# Substitutions in a minibinder against hupR1

The target is the hydrogenase transcriptional regulatory protein hupR1 from Gimesia chilikensis.

Target sequence: MNWLILLVDDDPLILKSIRGALRPLEQTGTQIWSCHSAKEAIQILEESPIDLIISDENMGEMKGTELLSWVSGHSPETRRIILTGDHSLSPLIDSHSPAGVDAYLTKPFKNQDVLSIVVWLMTN

Starting binder sequence: MTPKEYLMEIIQQQIEEGAKRKQLEKAIREVTREFYKAGLITKEEKEEILRVMLEKHDEYARAQ

Predicted starting complex, target first:
Amino acid sequence: MNWLILLVDDDPLILKSIRGALRPLEQTGTQIWSCHSAKEAIQILEESPIDLIISDENMGEMKGTELLSWVSGHSPETRRIILTGDHSLSPLIDSHSPAGVDAYLTKPFKNQDVLSIVVWLMTN
Amino acid sequence: MTPKEYLMEIIQQQIEEGAKRKQLEKAIREVTREFYKAGLITKEEKEEILRVMLEKHDEYARAQ
Repeated sequence: MNWLILLVDDDPLILKSIRGALRPLEQTGTQIWSCHSAKEAIQILEESPIDLIISDENMGEMKGTELLSWVSGHSPETRRIILTGDHSLSPLIDSHSPAGVDAYLTKPFKNQDVLSIVVWLMTN
Repeated sequence: MTPKEYLMEIIQQQIEEGAKRKQLEKAIREVTREFYKAGLITKEEKEEILRVMLEKHDEYARAQ
């Protein structure tokens, strides 16, 4: 029951914050990897099975939703979360998106909210 | 599976990997506290996980 989670964000403070929120999972065997770009994330996913990807919405040239659309085709079993500053995103969760984003996590986030969404997605 | 079932499975793996009782108890208390704060388990489940999994540890250790 050891998950591998990939965090994708070009902001190192956000990566550190999410990893801190997921520390209870790391303490029980979950592995957490991080990278700074969509290109790096694709390289990792081509080489390693990832159970959950958490991607920032805006990463320069490629949006997180575009990355996650690619992930859904390459590795459909990988669960997919977008980090966003847009609190009005509930229409973007509907099923019209071909990427099938599984959940949104809004900034600023609390540790309990990150942990809750991740565990819920990985256990359902 | 429920979050309670998930925690019990991963803790069982740590028992089978030879976790020592003191370290196991500390880990269970820490992870169940965070799951409770996150709304993933109830207070009753938090207390149950600790009691049940330490008993399972002690049974496993006696069987070795």

All structures and outcomes here are computed predictions, and none is a laboratory measurement.

## 1. Binder positions 9 and 40

With aspartate in place of Glu9 and glutamine in place of Leu40, the mutant is predicted to be a far worse binder than the incumbent, meaning the best design so far, here the starting sequence. Glu9 only grazes target Met1, whereas Leu40 rests against target Leu115, Ser116 and Val119. The mutant has no reliable placement. A polar amide on that largely hydrophobic patch is the likelier culprit, though the substitutions are not tested separately.

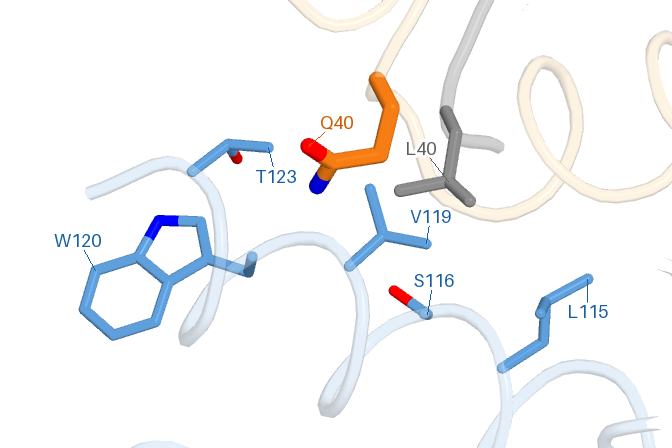
Glutamine in place of Leu40, with the old side chain gray, the new one orange, and target residues, including Leu115, Ser116 and Val119, blue. Here and below, any dashes link polar atoms that lie close in one sampled model; a bond that most other predictions lack is treated as absent in the text.

## 2. Binder position 13

Valine in place of Gln13 makes essentially no difference to predicted complex formation, so the incumbent stays. The glutamine, in helix 1, skims target Met1 and Asn2, while valine makes no lasting contact. Those light touches appear dispensable.

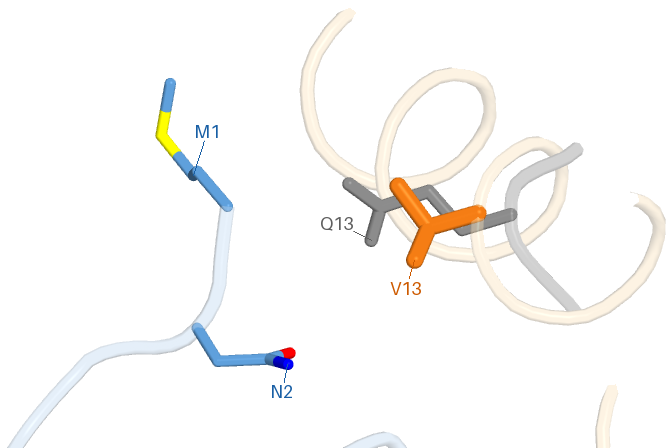
Valine in place of Gln13, with target Met1 and Asn2.

## 3. Binder position 13

The mutant with arginine in place of Gln13 is about level with the incumbent in modelled binding and is not kept. The longer side chain lies against target Met1 and hydrogen-bonds to target Asn2. Extra contacts need not make a better design.

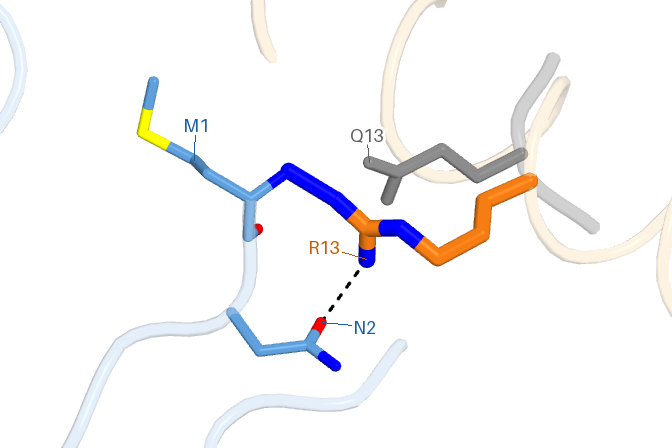
Arginine in place of Gln13, with target Met1 and Asn2.

## 4. Binder position 1

With phenylalanine in place of Met1, predicted recognition of the target is poorer. The binder's methionine, in the N-terminal loop, touches target Met1 and Thr123 and shares a backbone-to-backbone hydrogen bond with the latter. The mutant's position is uncertain; a rigid ring may fit less readily than a flexible chain.

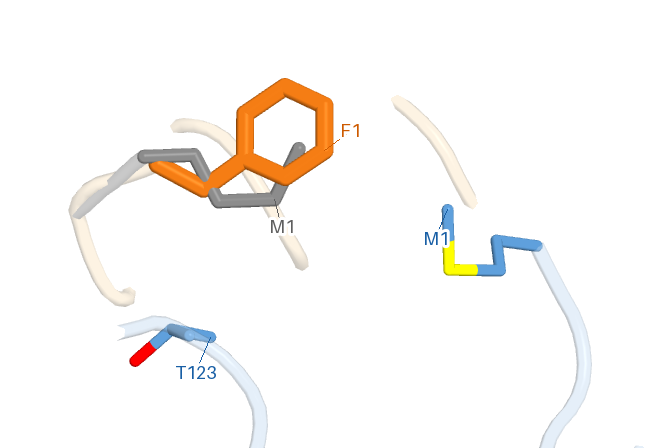
Phenylalanine in place of binder Met1, with target Met1 and Thr123.

## 5. Binder position 38

Lysine in place of Ala38 is predicted to give a far worse binder than the incumbent. The alanine, in helix 2, sits against target Gln112, and no dependable complex emerges with lysine. A long, charged chain probably cannot fit where a methyl group does.

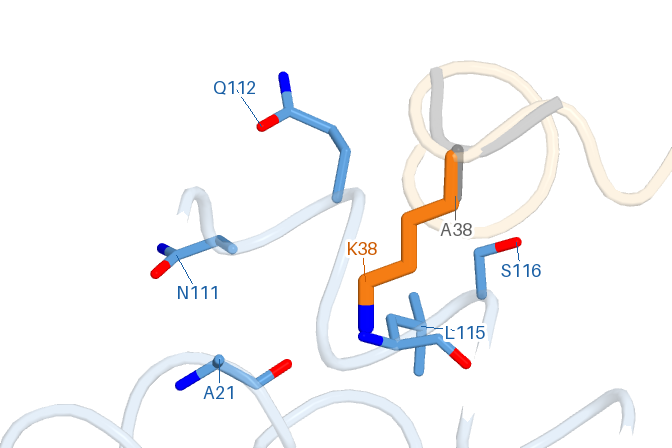
Lysine in place of Ala38, overlaid on the incumbent's pose, with target Gln112, Leu115 and Ser116.

## 6. Binder position 1

Aspartate in place of Met1 brings a large loss in predicted complex formation. Methionine's contacts with target Met1 and Thr123 give way to an unsettled arrangement. A short carboxylate offers little nonpolar surface and is costly to remove from water, which may explain why it fares even worse than phenylalanine.

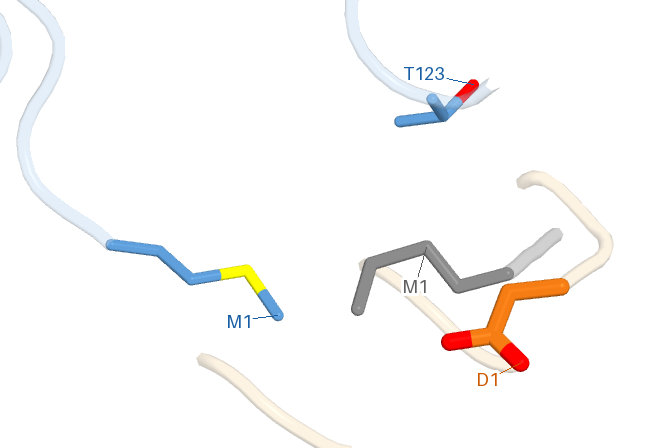
Aspartate in place of binder Met1, with target Met1 and Thr123.

## 7. Binder position 40

The mutant with phenylalanine in place of Leu40 is expected to bind far more weakly than the incumbent. Leucine reaches from a loop to target Leu115, Ser116 and Val119, but the mutant cannot be placed with confidence. Hydrophobicity alone seems insufficient, and the ring may be the wrong shape for this helical surface.

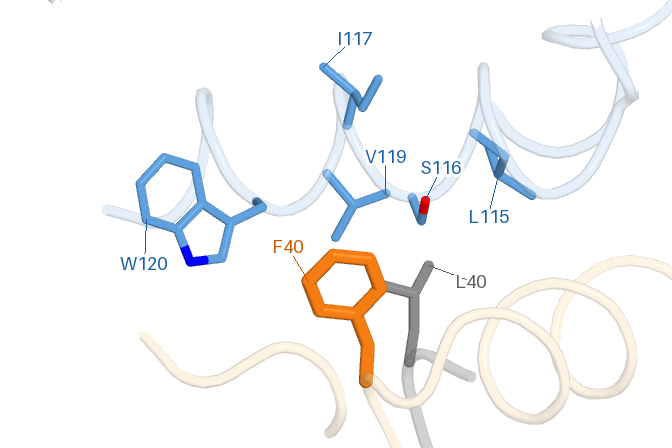
Phenylalanine in place of Leu40, with target Leu115, Ser116 and Val119.

## 8. Binder positions 3 and 31

With methionine in place of Pro3 and serine in place of Val31, computed recognition is far poorer. Pro3, in helix 1, meets target Val119, and Val31, in helix 2, meets target Pro24 and Thr28. The mutant's contacts are unresolved. Losing proline's rigidity, valine's nonpolar bulk, or both could be responsible.

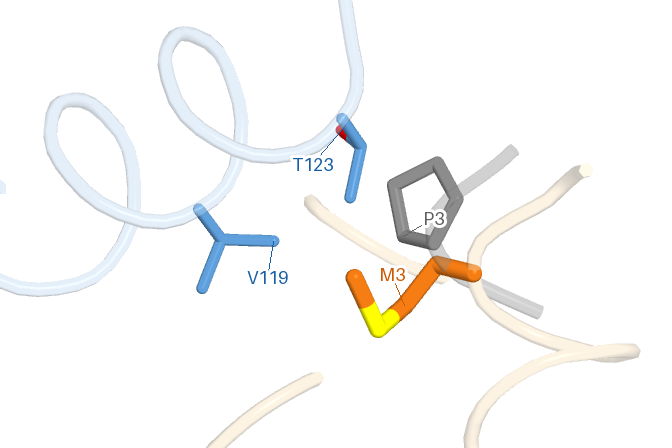
Methionine in place of Pro3, with target Val119 and Thr123.

## 9. Binder positions 35 and 37

Valine in place of Phe35 and phenylalanine in place of Lys37 yield a far worse predicted binder than the incumbent. In helix 2, Phe35 bridges target Leu25, Leu115 and Val119, while Lys37 hardly reaches target Gln112. The mutant finds no convincing fit. Valine plausibly leaves the hydrophobic cluster underfilled, although position 37 may contribute too.

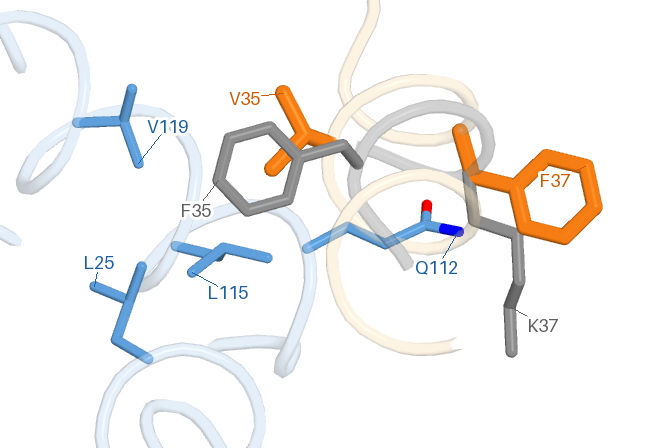
Valine in place of Phe35 and phenylalanine in place of Lys37, with target Leu25, Gln112, Leu115 and Val119.

## 10. Binder position 38

For leucine in place of Ala38, the computed consequence is a large loss in complex formation. Alanine's contact with target Gln112 has no trustworthy counterpart in the mutant. Since uncharged leucine suffers as lysine does, size looks a better explanation than charge.

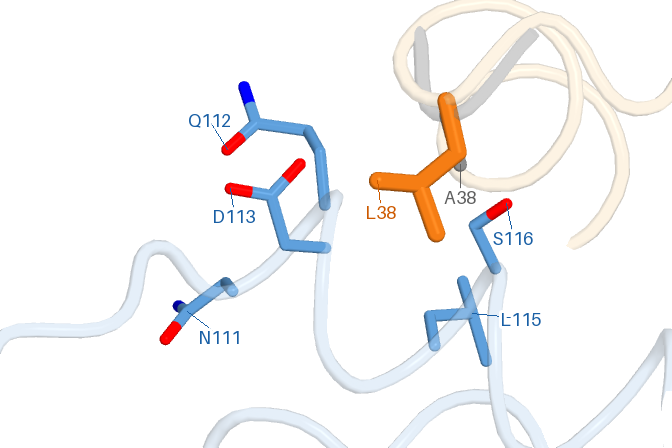
Leucine in place of Ala38, overlaid on the incumbent's pose, with target Gln112, Leu115 and Ser116.

## 11. Binder position 6

The mutant with lysine in place of Tyr6 is modelled as a far weaker binder than the incumbent. From helix 1, tyrosine nestles among target Met1, Trp3, Leu25 and Thr123; with lysine, the complex is ill defined. This mostly nonpolar site presumably suits a broad ring better than a slender, charged chain.

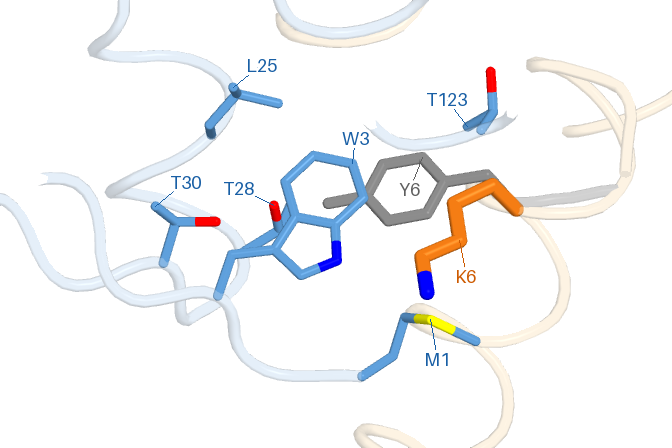
Lysine in place of Tyr6, overlaid on the incumbent's pose, with target Met1, Trp3, Leu25 and Thr123.

## 12. Binder position 9

With phenylalanine in place of Glu9, predicted recognition is about the same, and the incumbent stays. The ring extends from helix 1 to lie against target Met1, which glutamate only brushes. Covering this terminal residue apparently earns little.

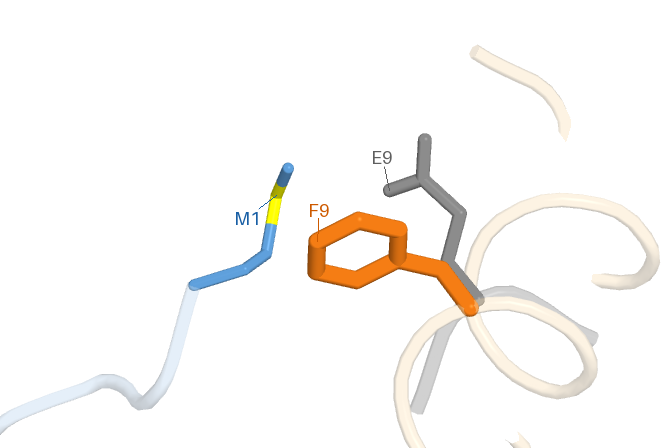
Phenylalanine in place of Glu9, with target Met1.

## 13. Binder positions 1 and 9

Threonine in place of Met1 and arginine in place of Glu9 give a binder predicted to be about as good as the incumbent; neither is kept. Threonine merely skims target Thr123, without the backbone hydrogen bond, and arginine has no stable contact. Binder Tyr6 also loses touch with target Met1. Methionine's contacts thus seem expendable, suggesting that phenylalanine and aspartate at position 1 bring penalties of their own.

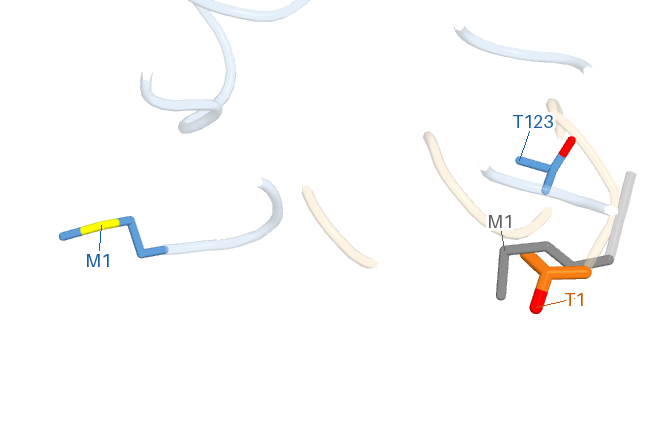
Threonine in place of binder Met1, with target Met1 and Thr123.

## 14. Binder positions 1 and 13

Glutamine in place of Met1 and asparagine in place of Gln13 leave predicted complex formation much the same, and the incumbent stands. Gln1 keeps only a faint touch on target Thr123, as Asn13 does on target Met1, which binder Tyr6 again ceases to contact. Position 1 appears to tolerate neutral polar residues, at least in these pairings.

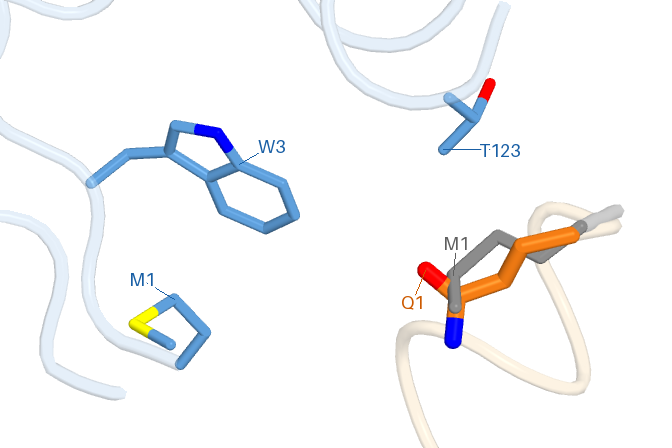
Glutamine in place of binder Met1, with target Met1, Trp3 and Thr123.

## 15. Binder position 38

The mutant with tyrosine in place of Ala38 is a weaker predicted binder than the incumbent. Alanine's fit against target Gln112 again gives way to an uncertain complex, consistent with limited room. The contacts do not explain why tyrosine costs less than lysine or leucine.

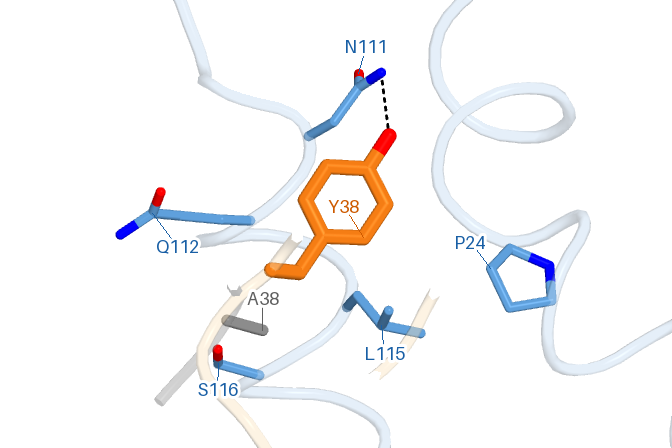
Tyrosine in place of Ala38, with target Pro24, Gln112 and Leu115.

## 16. Binder position 11

With phenylalanine in place of Ile11, predicted recognition is far better, and this mutant becomes the incumbent. The isoleucine, in helix 1, has no persistent target contact, and the ring only grazes target Thr28. Elsewhere, however, binder Tyr6 gains a hydrogen bond to target Thr28, and binder Val31 settles against target Gln27. The benefit may be indirect, with the larger side chain adjusting how the two helices meet the target.

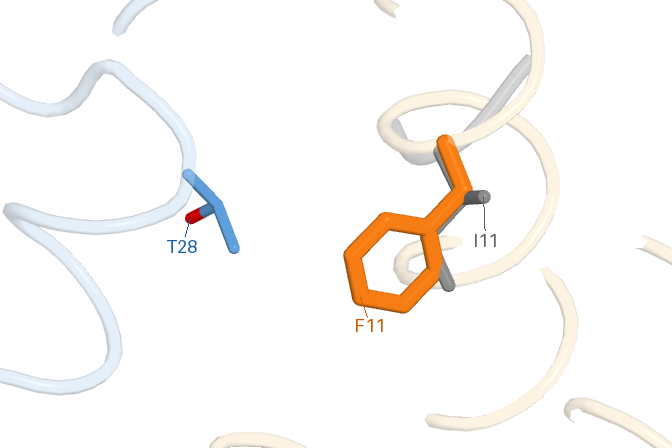
Phenylalanine in place of Ile11, with target Thr28.

## 17. Binder positions 14 and 30

Serine in place of Gln14 and glycine in place of Glu30 are predicted to make a worse binder than the Phe11 incumbent, and are dropped. Both original residues hydrogen-bond to target Gln27, Gln14 reaching its backbone, and neither replacement holds a contact. The lost bonds probably matter, and glycine may also loosen helix 2, but the effects cannot be separated.

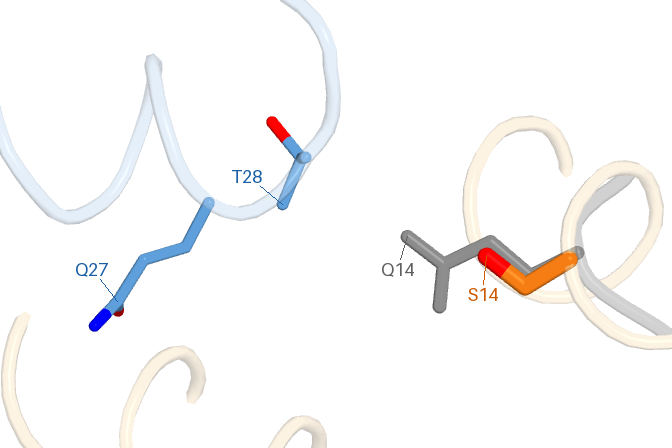
Serine in place of Gln14, with target Gln27 and Thr28.

## 18. Binder position 10

Glutamine in place of Ile10 brings a gain in predicted complex formation and joins Phe11 in the incumbent. The isoleucine, in helix 1, leans on target Met1 and Thr28. Glutamine still rests against Thr28 and hydrogen-bonds to the backbone of both, while binder Phe35 picks up target Pro24. The amide likely helps by satisfying backbone polar groups, which a hydrocarbon cannot do.

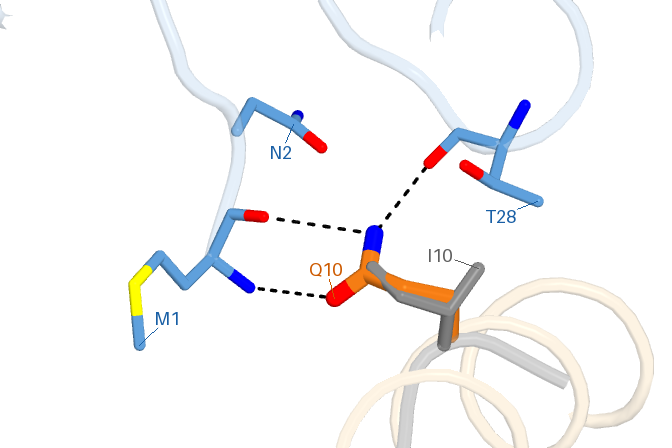
Glutamine in place of Ile10, with target Met1, Asn2 and Thr28.

## 19. Binder positions 27 and 40

The mutant with threonine in place of Ala27 and methionine in place of Leu40 is a stronger predicted binder than the incumbent and replaces it. Threonine, in helix 2, lightly touches target Gln27, where alanine has no steady contact. Methionine keeps leucine's partners, target Leu115, Ser116 and Val119, perhaps adapting to them more flexibly. Meanwhile binder Phe35 loses target Pro24, and binder Ala38 loses a contact with target Leu115. The contacts do not clearly explain the gain, and neither substitution can be credited alone.

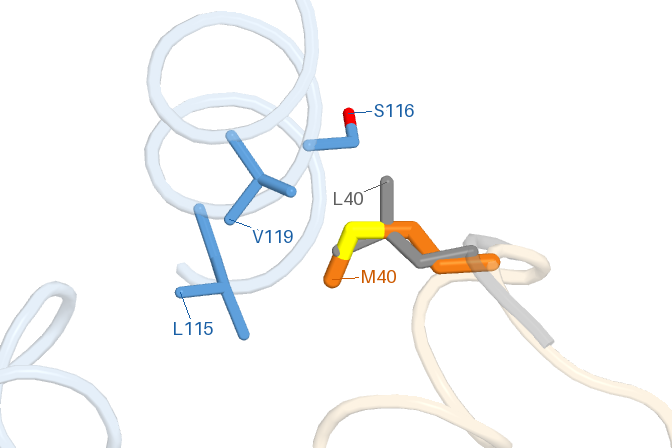
Methionine in place of Leu40, with target Leu115, Ser116 and Val119.

## What the target wants from a binder

The best design overall carries Gln10, Phe11, Thr27 and Met40. It is predicted to bind far better than the starting design, with a confidently modelled interface.

Final binder sequence: MTPKEYLMEQFQQQIEEGAKRKQLEKTIREVTREFYKAGMITKEEKEEILRVMLEKHDEYARAQ

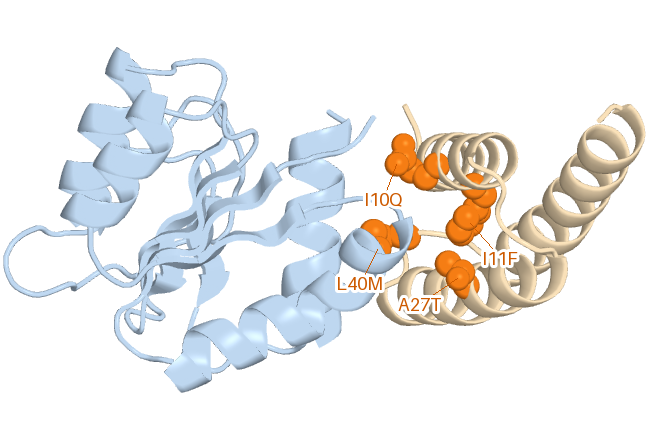
The whole final complex, with the target pale blue, the binder pale orange, and side chains that differ from the start as orange spheres.

The predictions favor a largely nonpolar center, with binder Tyr6 against target Trp3 and binder Phe35 across target Leu25, Leu115 and Val119. Beside these rings, binder position 40 suits methionine or leucine, and position 38 does best with small alanine. Binder Pro3 and Val31 look worth keeping, though the evidence for them, as for Phe35, comes from paired substitutions. Phenylalanine at binder position 11 gives the largest predicted gain despite modest direct contact.

Around target Gln27, Thr28 and the N-terminus, the predictions favor hydrogen-bonding partners, supplied by binder Tyr6, Gln10, Gln14 and Glu30. Binder positions 9 and 13 accept varied side chains, with no evident reward for extra contact. In the binder, the predictions advise against bulk at 38, lysine at 6, phenylalanine and probably glutamine at 40, aspartate or phenylalanine at 1, and shortening 14 and 30 together.